Substitutions at the interface of a helical minibinder

The target is an HTH hxlR-type domain-containing protein, with the sequence: MAPEQQHPEHDVFAAFCPSRNVFAELADKWSLLLLLSLHKLGEQRFSELQRSVVGVSRKMLTQTLRELERNGLVRRTVQPETPPRVIYGLLPLGHSLAERVAPVAEWVEDHSGSVLEARAEFDRTRCPSSGC

The starting binder, a 67-residue minibinder, is: SLKKKKKAKYEKQLAELRQYRREVRAYLAQVGGKVSPAKVREIEDSFDDQEVLIMIAIIDVEDAPDD

Predicted starting complex, target first:
Amino acid sequence: MAPEQQHPEHDVFAAFCPSRNVFAELADKWSLLLLLSLHKLGEQRFSELQRSVVGVSRKMLTQTLRELERNGLVRRTVQPETPPRVIYGLLPLGHSLAERVAPVAEWVEDHSGSVLEARAEFDRTRCPSSGC
Amino acid sequence: SLKKKKKAKYEKQLAELRQYRREVRAYLAQVGGKVSPAKVREIEDSFDDQEVLIMIAIIDVEDAPDD
């Protein structure tokens, strides 16, 4: 008899848990970088965000900001000028997440040299020059 | 369908906006340095804002449940 499966909604390790899907969406690199930028610099216009997060396309930025808005992390404000201005900012939930992400980003900045050195060693031993 | 009709409307608006943006860029190129870099940046940022609003509308239509 197969064991009963339970998929609690708040278990990121459960394969079919909604929290796991939310975790994966929020762990996206563009999502994390945008959260950090908005947390550090405050409200920004769309084009300012694109310049702040070097390498993000307008399509990816639009999609990612829409998902962050949909998840209650980001607020989009359309100022009623002609033409309109589009401003993004963090909601309280977004600030809460960014505070938890910031120490991880700091760790990466402090240890990326060590991580890259380990990667180079792994790659060298996986394909030693005598075999390649 | 209503979803397809909405999407086509926004796609037409985006194409028209992008065509106008190209015309403005051609004008800015023609006048050269008579328009300050800060003003050029504001014009470009304004077009980015207008395009993003239409792009969001397209994504919203694509993601909406079918009626």

The binder's second helix lies across target helices bearing Phe46, Arg51, Arg58, Thr62 and Arg66, strands bearing Arg76 and Val86, and loops bearing Arg45 and Pro83. All structures and outcomes here are computed, not measured. Every substitution is in the binder, and each trial modifies the best design so far, called the reference.

Asp60 forms a salt bridge with target Arg66. Would Asp60Ala hurt how the binder sticks? Prediction: yes, it should hurt. Alanine scarcely reaches the arginine and carries no charge, so the lost pairing is the likely cost.

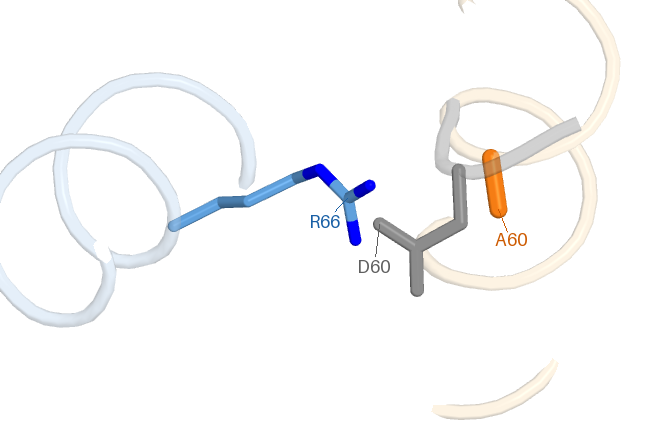
Asp60Ala beside target Arg66, with the old side chain gray, the new one orange and target residues blue. These views use one predicted model apiece and draw its polar contacts as dashes; the discussion ignores those that don't recur across predictions.

Val52 rests on target Phe46, Thr62 and Val86, and Ile59 on target Gln63 and Arg66, while Glu11 and Tyr20 make no lasting contact. Do Glu11Leu, Tyr20Leu, Val52Phe and Ile59Leu improve complementarity? Prediction: no, binding worsens. Phe52 additionally reaches target Leu65 and Tyr88, and the backbone of Leu59 hydrogen-bonds to target Arg66, but binder Ile56 leaves target Arg76 for Arg66. The ring may be too bulky, although any of the substitutions could be responsible.

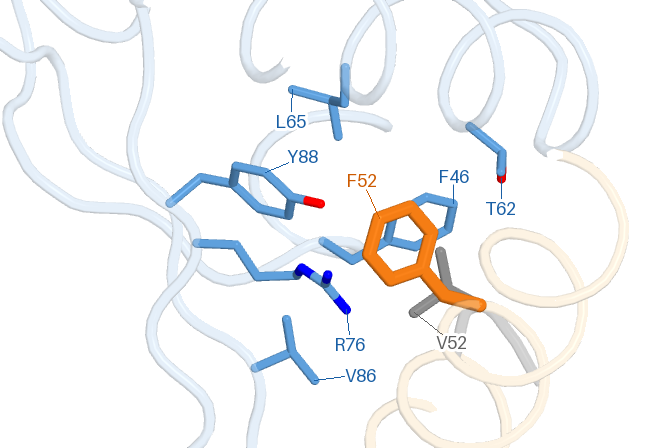
Val52Phe among target Phe46, Thr62, Leu65, Val86 and Tyr88.

Arg41 only grazes target Arg51, and Ser46 grazes target Arg45 and Pro83. Would a variant with Arg41Gln and Ser46Gln be preferred over the reference? Prediction: yes, it binds better, and it becomes the reference. Gln46 settles on target Pro83, and binder Met55 gains target Arg58. Gln41 still makes little contact, but removing a positive charge near target arginines plausibly eases repulsion.

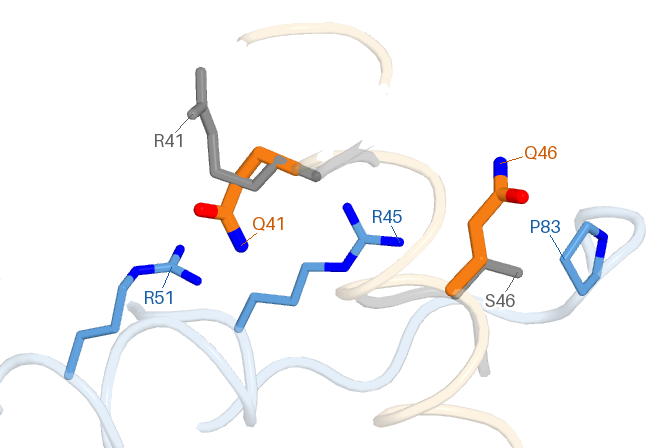
Arg41Gln and Ser46Gln near target Arg45, Arg51 and Pro83.

Asp49 pairs with target Arg45 and touches Arg85 and Val86, Leu53 lies on target Val78, Pro84 and Val86, Asp60 pairs with target Arg66, and Gln41 is peripheral. Do Gln41Arg, Asp49Tyr, Leu53Met and Asp60Asn compromise recognition? Prediction: yes, severely. The variant has no reliable bound arrangement to inspect. Removing acids while restoring an arginine probably suits this positive surface poorly.

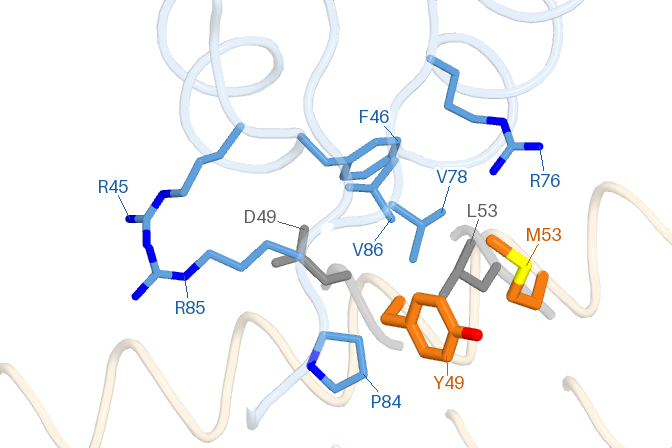
Asp49Tyr and Leu53Met near target Arg45, Val78, Pro84, Arg85 and Val86.

Asp45 leans on target Arg45, hydrogen-bonds to target Ser47 and forms a salt bridge with target Arg51. How does Asp45Ile compare with the reference? Prediction: it probably underperforms. Isoleucine keeps only the contact with target Arg45. A hydrocarbon can replace neither polar interaction, which likely explains the loss.

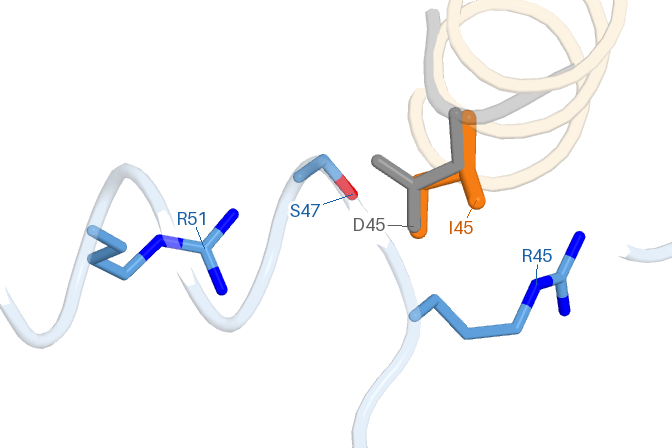
Asp45Ile beside target Arg45, Ser47 and Arg51.

Gln46 touches target Pro83, Asp48 touches target Phe46 and Ser47 and pairs with Arg58, Val52 sits by target Phe46, and Ile56 rests on target Arg76. Do Gln46Ser, Asp48Ala, Val52Ile and Ile56Thr give a better, worse or equivalent binder? Prediction: a worse binder. Ala48 keeps only target Phe46, Ile52 adds target Tyr88, and Ser46 and Thr56 make just glancing contacts. The missing salt bridge is a reasonable suspect, though it is not tested separately.

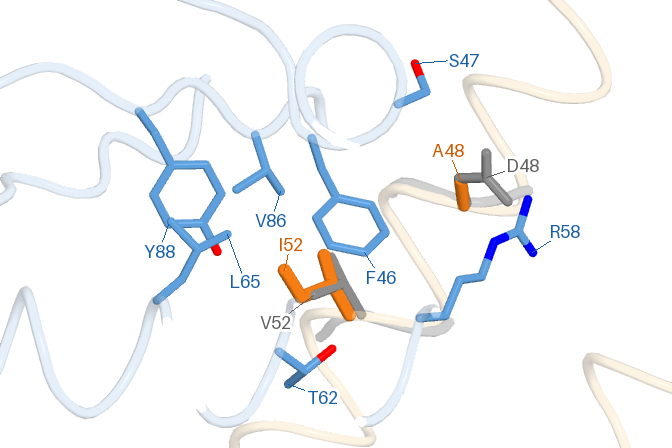
Asp48Ala and Val52Ile near target Phe46, Ser47, Arg58, Val86 and Tyr88.

Gln46 still lies against target Pro83. Would Gln46Ser alone weaken the binder's hold? Prediction: no, there is likely no real effect, and the reference stays. Serine largely gives up the proline, and binder Met55 loses target Arg58, so both contacts seem dispensable. This points to Arg41Gln, which this variant retains, as the source of the earlier gain.

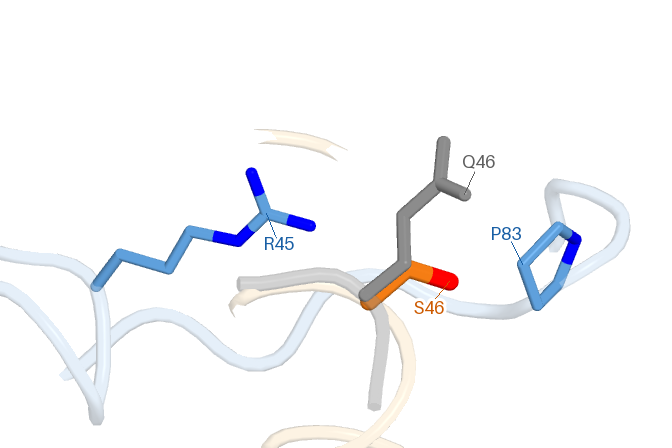
Gln46Ser near target Arg45 and Pro83.

Asp45, Asp49 and Glu51 pair with target Arg51, Arg45 and Arg58 respectively, and binder Arg21 sits near the like charge of target Arg58. Do Arg21Lys, Asp45Lys, Asp49Ser and Glu51Leu improve the fit? Prediction: no, binding worsens greatly. No dependable complex emerges, probably because the acids are gone and a lysine now faces arginines.

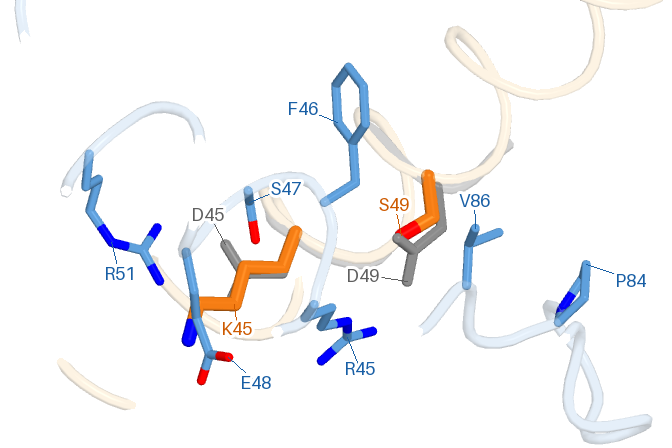
Asp45Lys and Asp49Ser, overlaid on the reference pose, near target Arg45, Ser47, Arg51 and Val86.

Ile56 rests on target Arg76. Would Ile56Thr by itself be preferred for engaging the target? Prediction: yes, it binds better, and it is carried forward. Threonine touches both target Arg66 and Arg76. Elsewhere, binder Ile59 gains target Thr62 and Asp49 hydrogen-bonds to the backbone of target Val86, although Asp63 loses its salt bridge to target Arg66. A smaller, polar side chain may sit more comfortably between arginines. Its earlier appearance in a losing group shows how companions can mask a useful substitution.

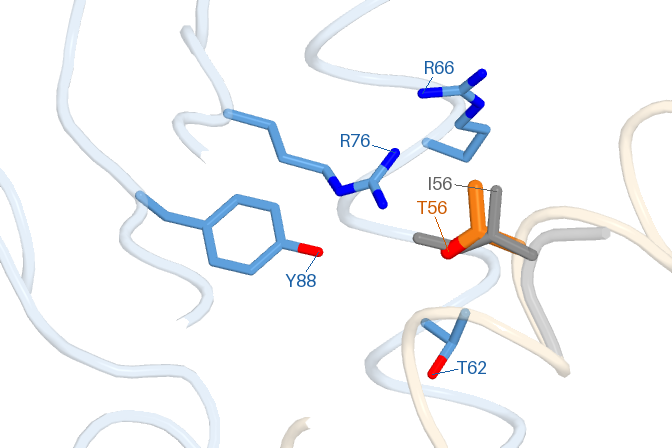
Ile56Thr among target Thr62, Arg66, Arg76 and Tyr88.

Ile59 now touches target Thr62, Gln63 and Arg66, while Asp63 has no stable partner. Do Ile59Phe and Asp63Glu compromise recognition? Prediction: yes, recognition suffers. Phe59 adds target Lys59 and Glu63 pairs with target Arg66, while binder Thr56 loses that arginine. These mostly favorable-looking contacts do not explain the result.

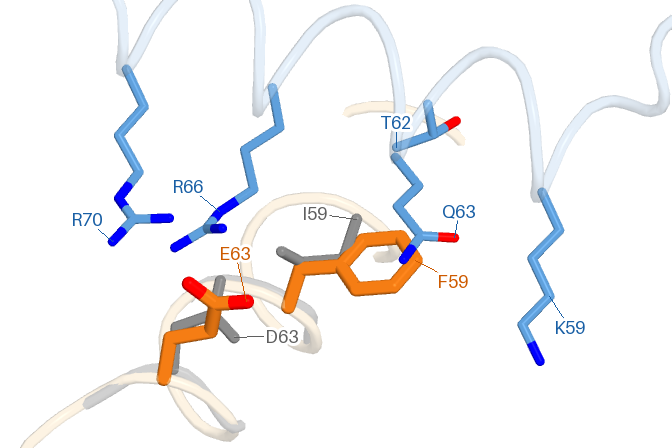
Ile59Phe and Asp63Glu near target Lys59, Thr62, Gln63 and Arg66.

Met55 lies on target Arg58 and Thr62. How does Met55Leu compare with the reference? Prediction: it probably matches the reference, which is kept. Leucine holds both contacts and adds target Lys59, and binder Glu51 nestles against target Arg58. Either medium-sized hydrophobic side chain seems adequate here.

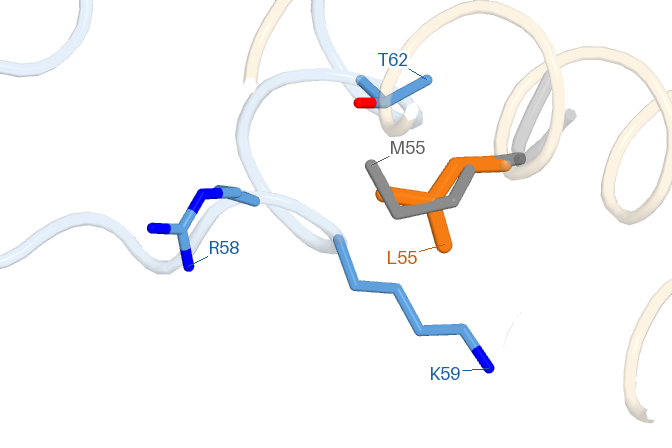
Met55Leu beside target Arg58, Lys59 and Thr62.

Lys5 and Leu28, in the first helix, have no steady contact with the target, while Met55 and Ile59 both touch target Thr62. Is a binder with Lys5Arg, Leu28His, Met55Leu and Ile59Phe better, worse or equivalent? Prediction: better, and all four are carried forward. Arg5 and His28 remain off the interface, Leu55 touches target Thr62, and Phe59 spreads over target Lys59, Thr62, Gln63 and Arg66. Binder Asp63 regains its salt bridge to target Arg66, while Thr56 loses contact with it. The broad ring may help, but it also appeared in a losing pair, so no single substitution earns the credit.

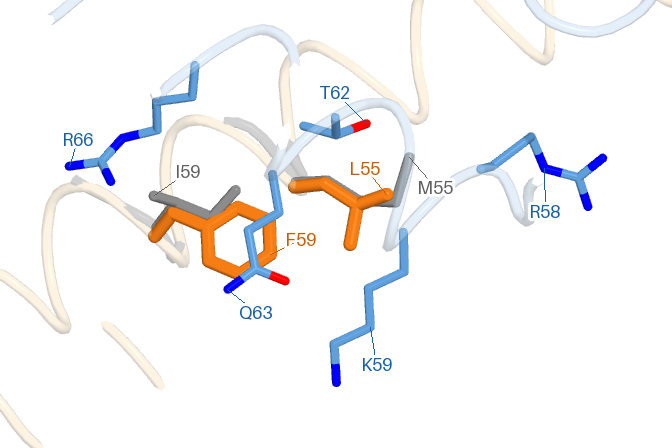
Met55Leu and Ile59Phe near target Arg58, Lys59, Thr62, Gln63 and Arg66.

Val52 sits against target Phe46, Thr62 and Val86, and Asp60 pairs with target Arg66. Would Val52Phe and Asp60Glu hurt binding? Prediction: yes, badly. The variant finds no convincing placement on the target. Since glutamate preserves the charge, size is the likelier problem, whether from the ring or the longer acid.

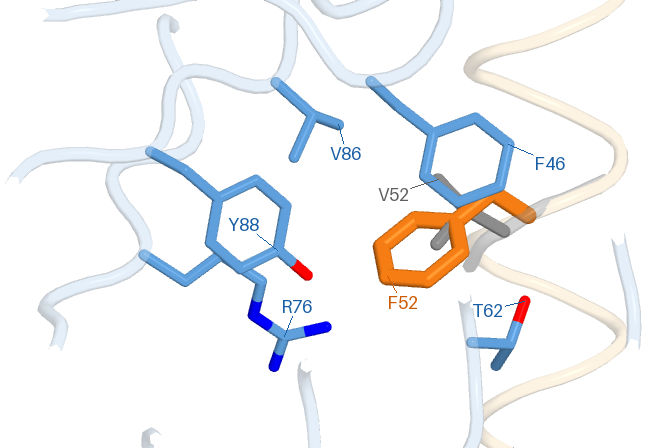
Val52Phe among target Phe46, Thr62, Arg76, Val86 and Tyr88.

Gln46 touches target Pro83, Val52 and Leu55 share target Thr62, and Phe59 covers the target helix from Lys59 to Arg66. Do Gln46Ser, Val52Ala, Leu55Met and Phe59Leu improve complementarity? Prediction: no, binding is much worse. Ala52 retains only target Phe46, Leu59 retains only target Gln63 and Arg66, and binder Glu51 loses its salt bridge to target Arg58. The exchanges at 46 and 55 made little difference alone, so thinner packing at 52 and 59 is the likelier cause.

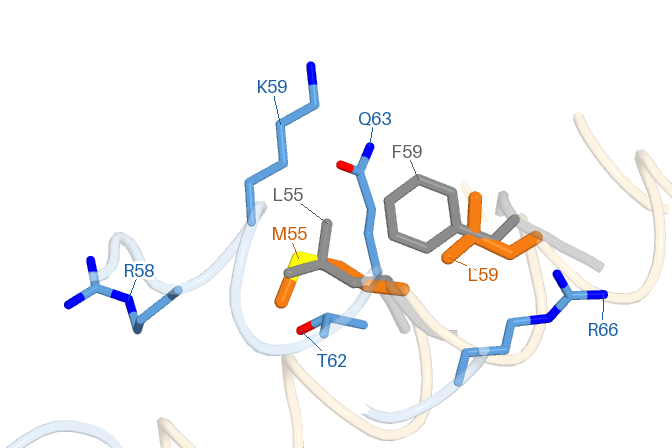
Leu55Met and Phe59Leu near target Arg58, Lys59, Thr62, Gln63 and Arg66.

Glu42 pairs with target Arg45, Asp45 engages target Ser47 and Arg51, and Leu55 and Phe59 cover target Thr62. Would a variant with Glu42Arg, Asp45Glu, Leu55Lys and Phe59Asn be preferred? Prediction: no, the reference binds far better. Its bound position is too uncertain to assign contacts, but adding positive charge and removing hydrophobic surface could both contribute.

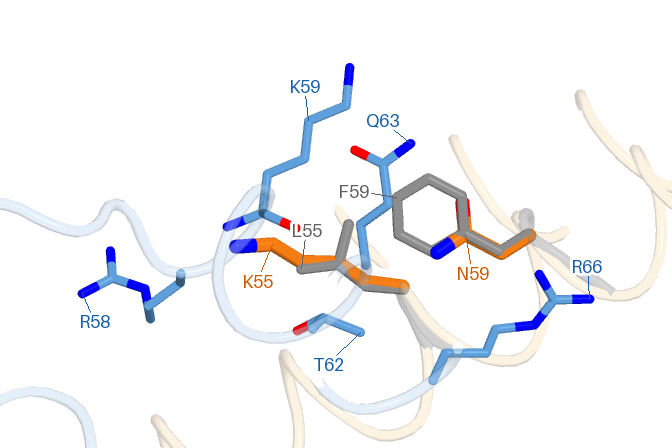
Leu55Lys and Phe59Asn, overlaid on the reference pose, near target Arg58, Lys59, Thr62, Gln63 and Arg66.

Glu51 forms a salt bridge with target Arg58, and Val52 touches target Phe46, Thr62 and Val86. Do Glu51Gln and Val52Ala compromise recognition? Prediction: yes, it is compromised. Gln51 only brushes the arginine, Ala52 keeps only target Phe46, and binder Asp49 loses its hydrogen bond to target Val86. Lost charge pairing and looser packing are both plausible causes.

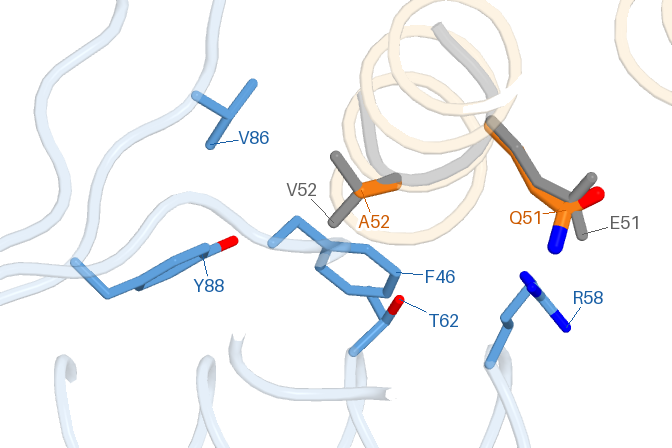
Glu51Gln and Val52Ala near target Phe46, Arg58, Thr62 and Val86.

The best design overall carries Lys5Arg, Leu28His, Arg41Gln, Ser46Gln, Met55Leu, Ile56Thr and Ile59Phe. It is predicted to bind far better than the starting binder, through a confidently modelled interface. Its sequence is: SLKKRKKAKYEKQLAELRQYRREVRAYHAQVGGKVSPAKVQEIEDQFDDQEVLILTAIFDVEDAPDD

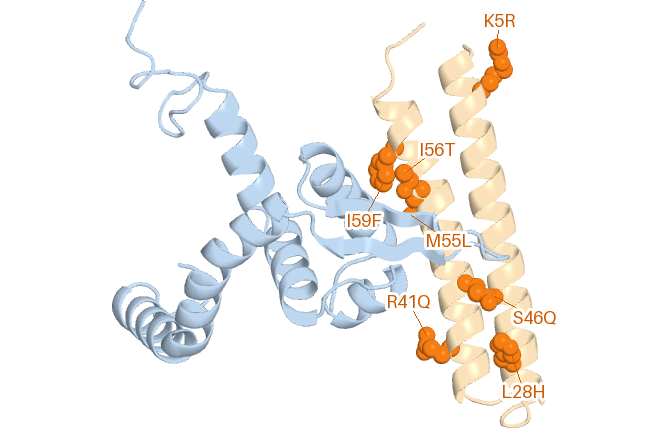
The final complex, with the target pale blue, the binder pale orange and side chains that differ from the start as orange spheres.

What does this target want from a binder? The predictions favor acids facing its arginines: binder Glu42 and Asp49 at target Arg45, Asp45 at target Arg51, Asp48 and Glu51 at target Arg58, and Asp60 and Asp63 at target Arg66. The evidence is clearest for Asp45 and Asp60, each tested alone.

Between these charges, the predictions favor hydrophobic side chains of fitting size: binder Val52 against target Phe46, Thr62 and Val86, Leu53 on target Val78, Pro84 and Val86, leucine or methionine at 55, and possibly phenylalanine at 59. They prefer small, polar threonine to isoleucine at 56 and, by inference, neutral glutamine to arginine at 41, while 46 accepts serine or glutamine. They disfavor stripping away the acids or adding positive charge at the interface. Every variant that enlarges or shrinks Val52 is also predicted to bind worse, although that position never changes alone.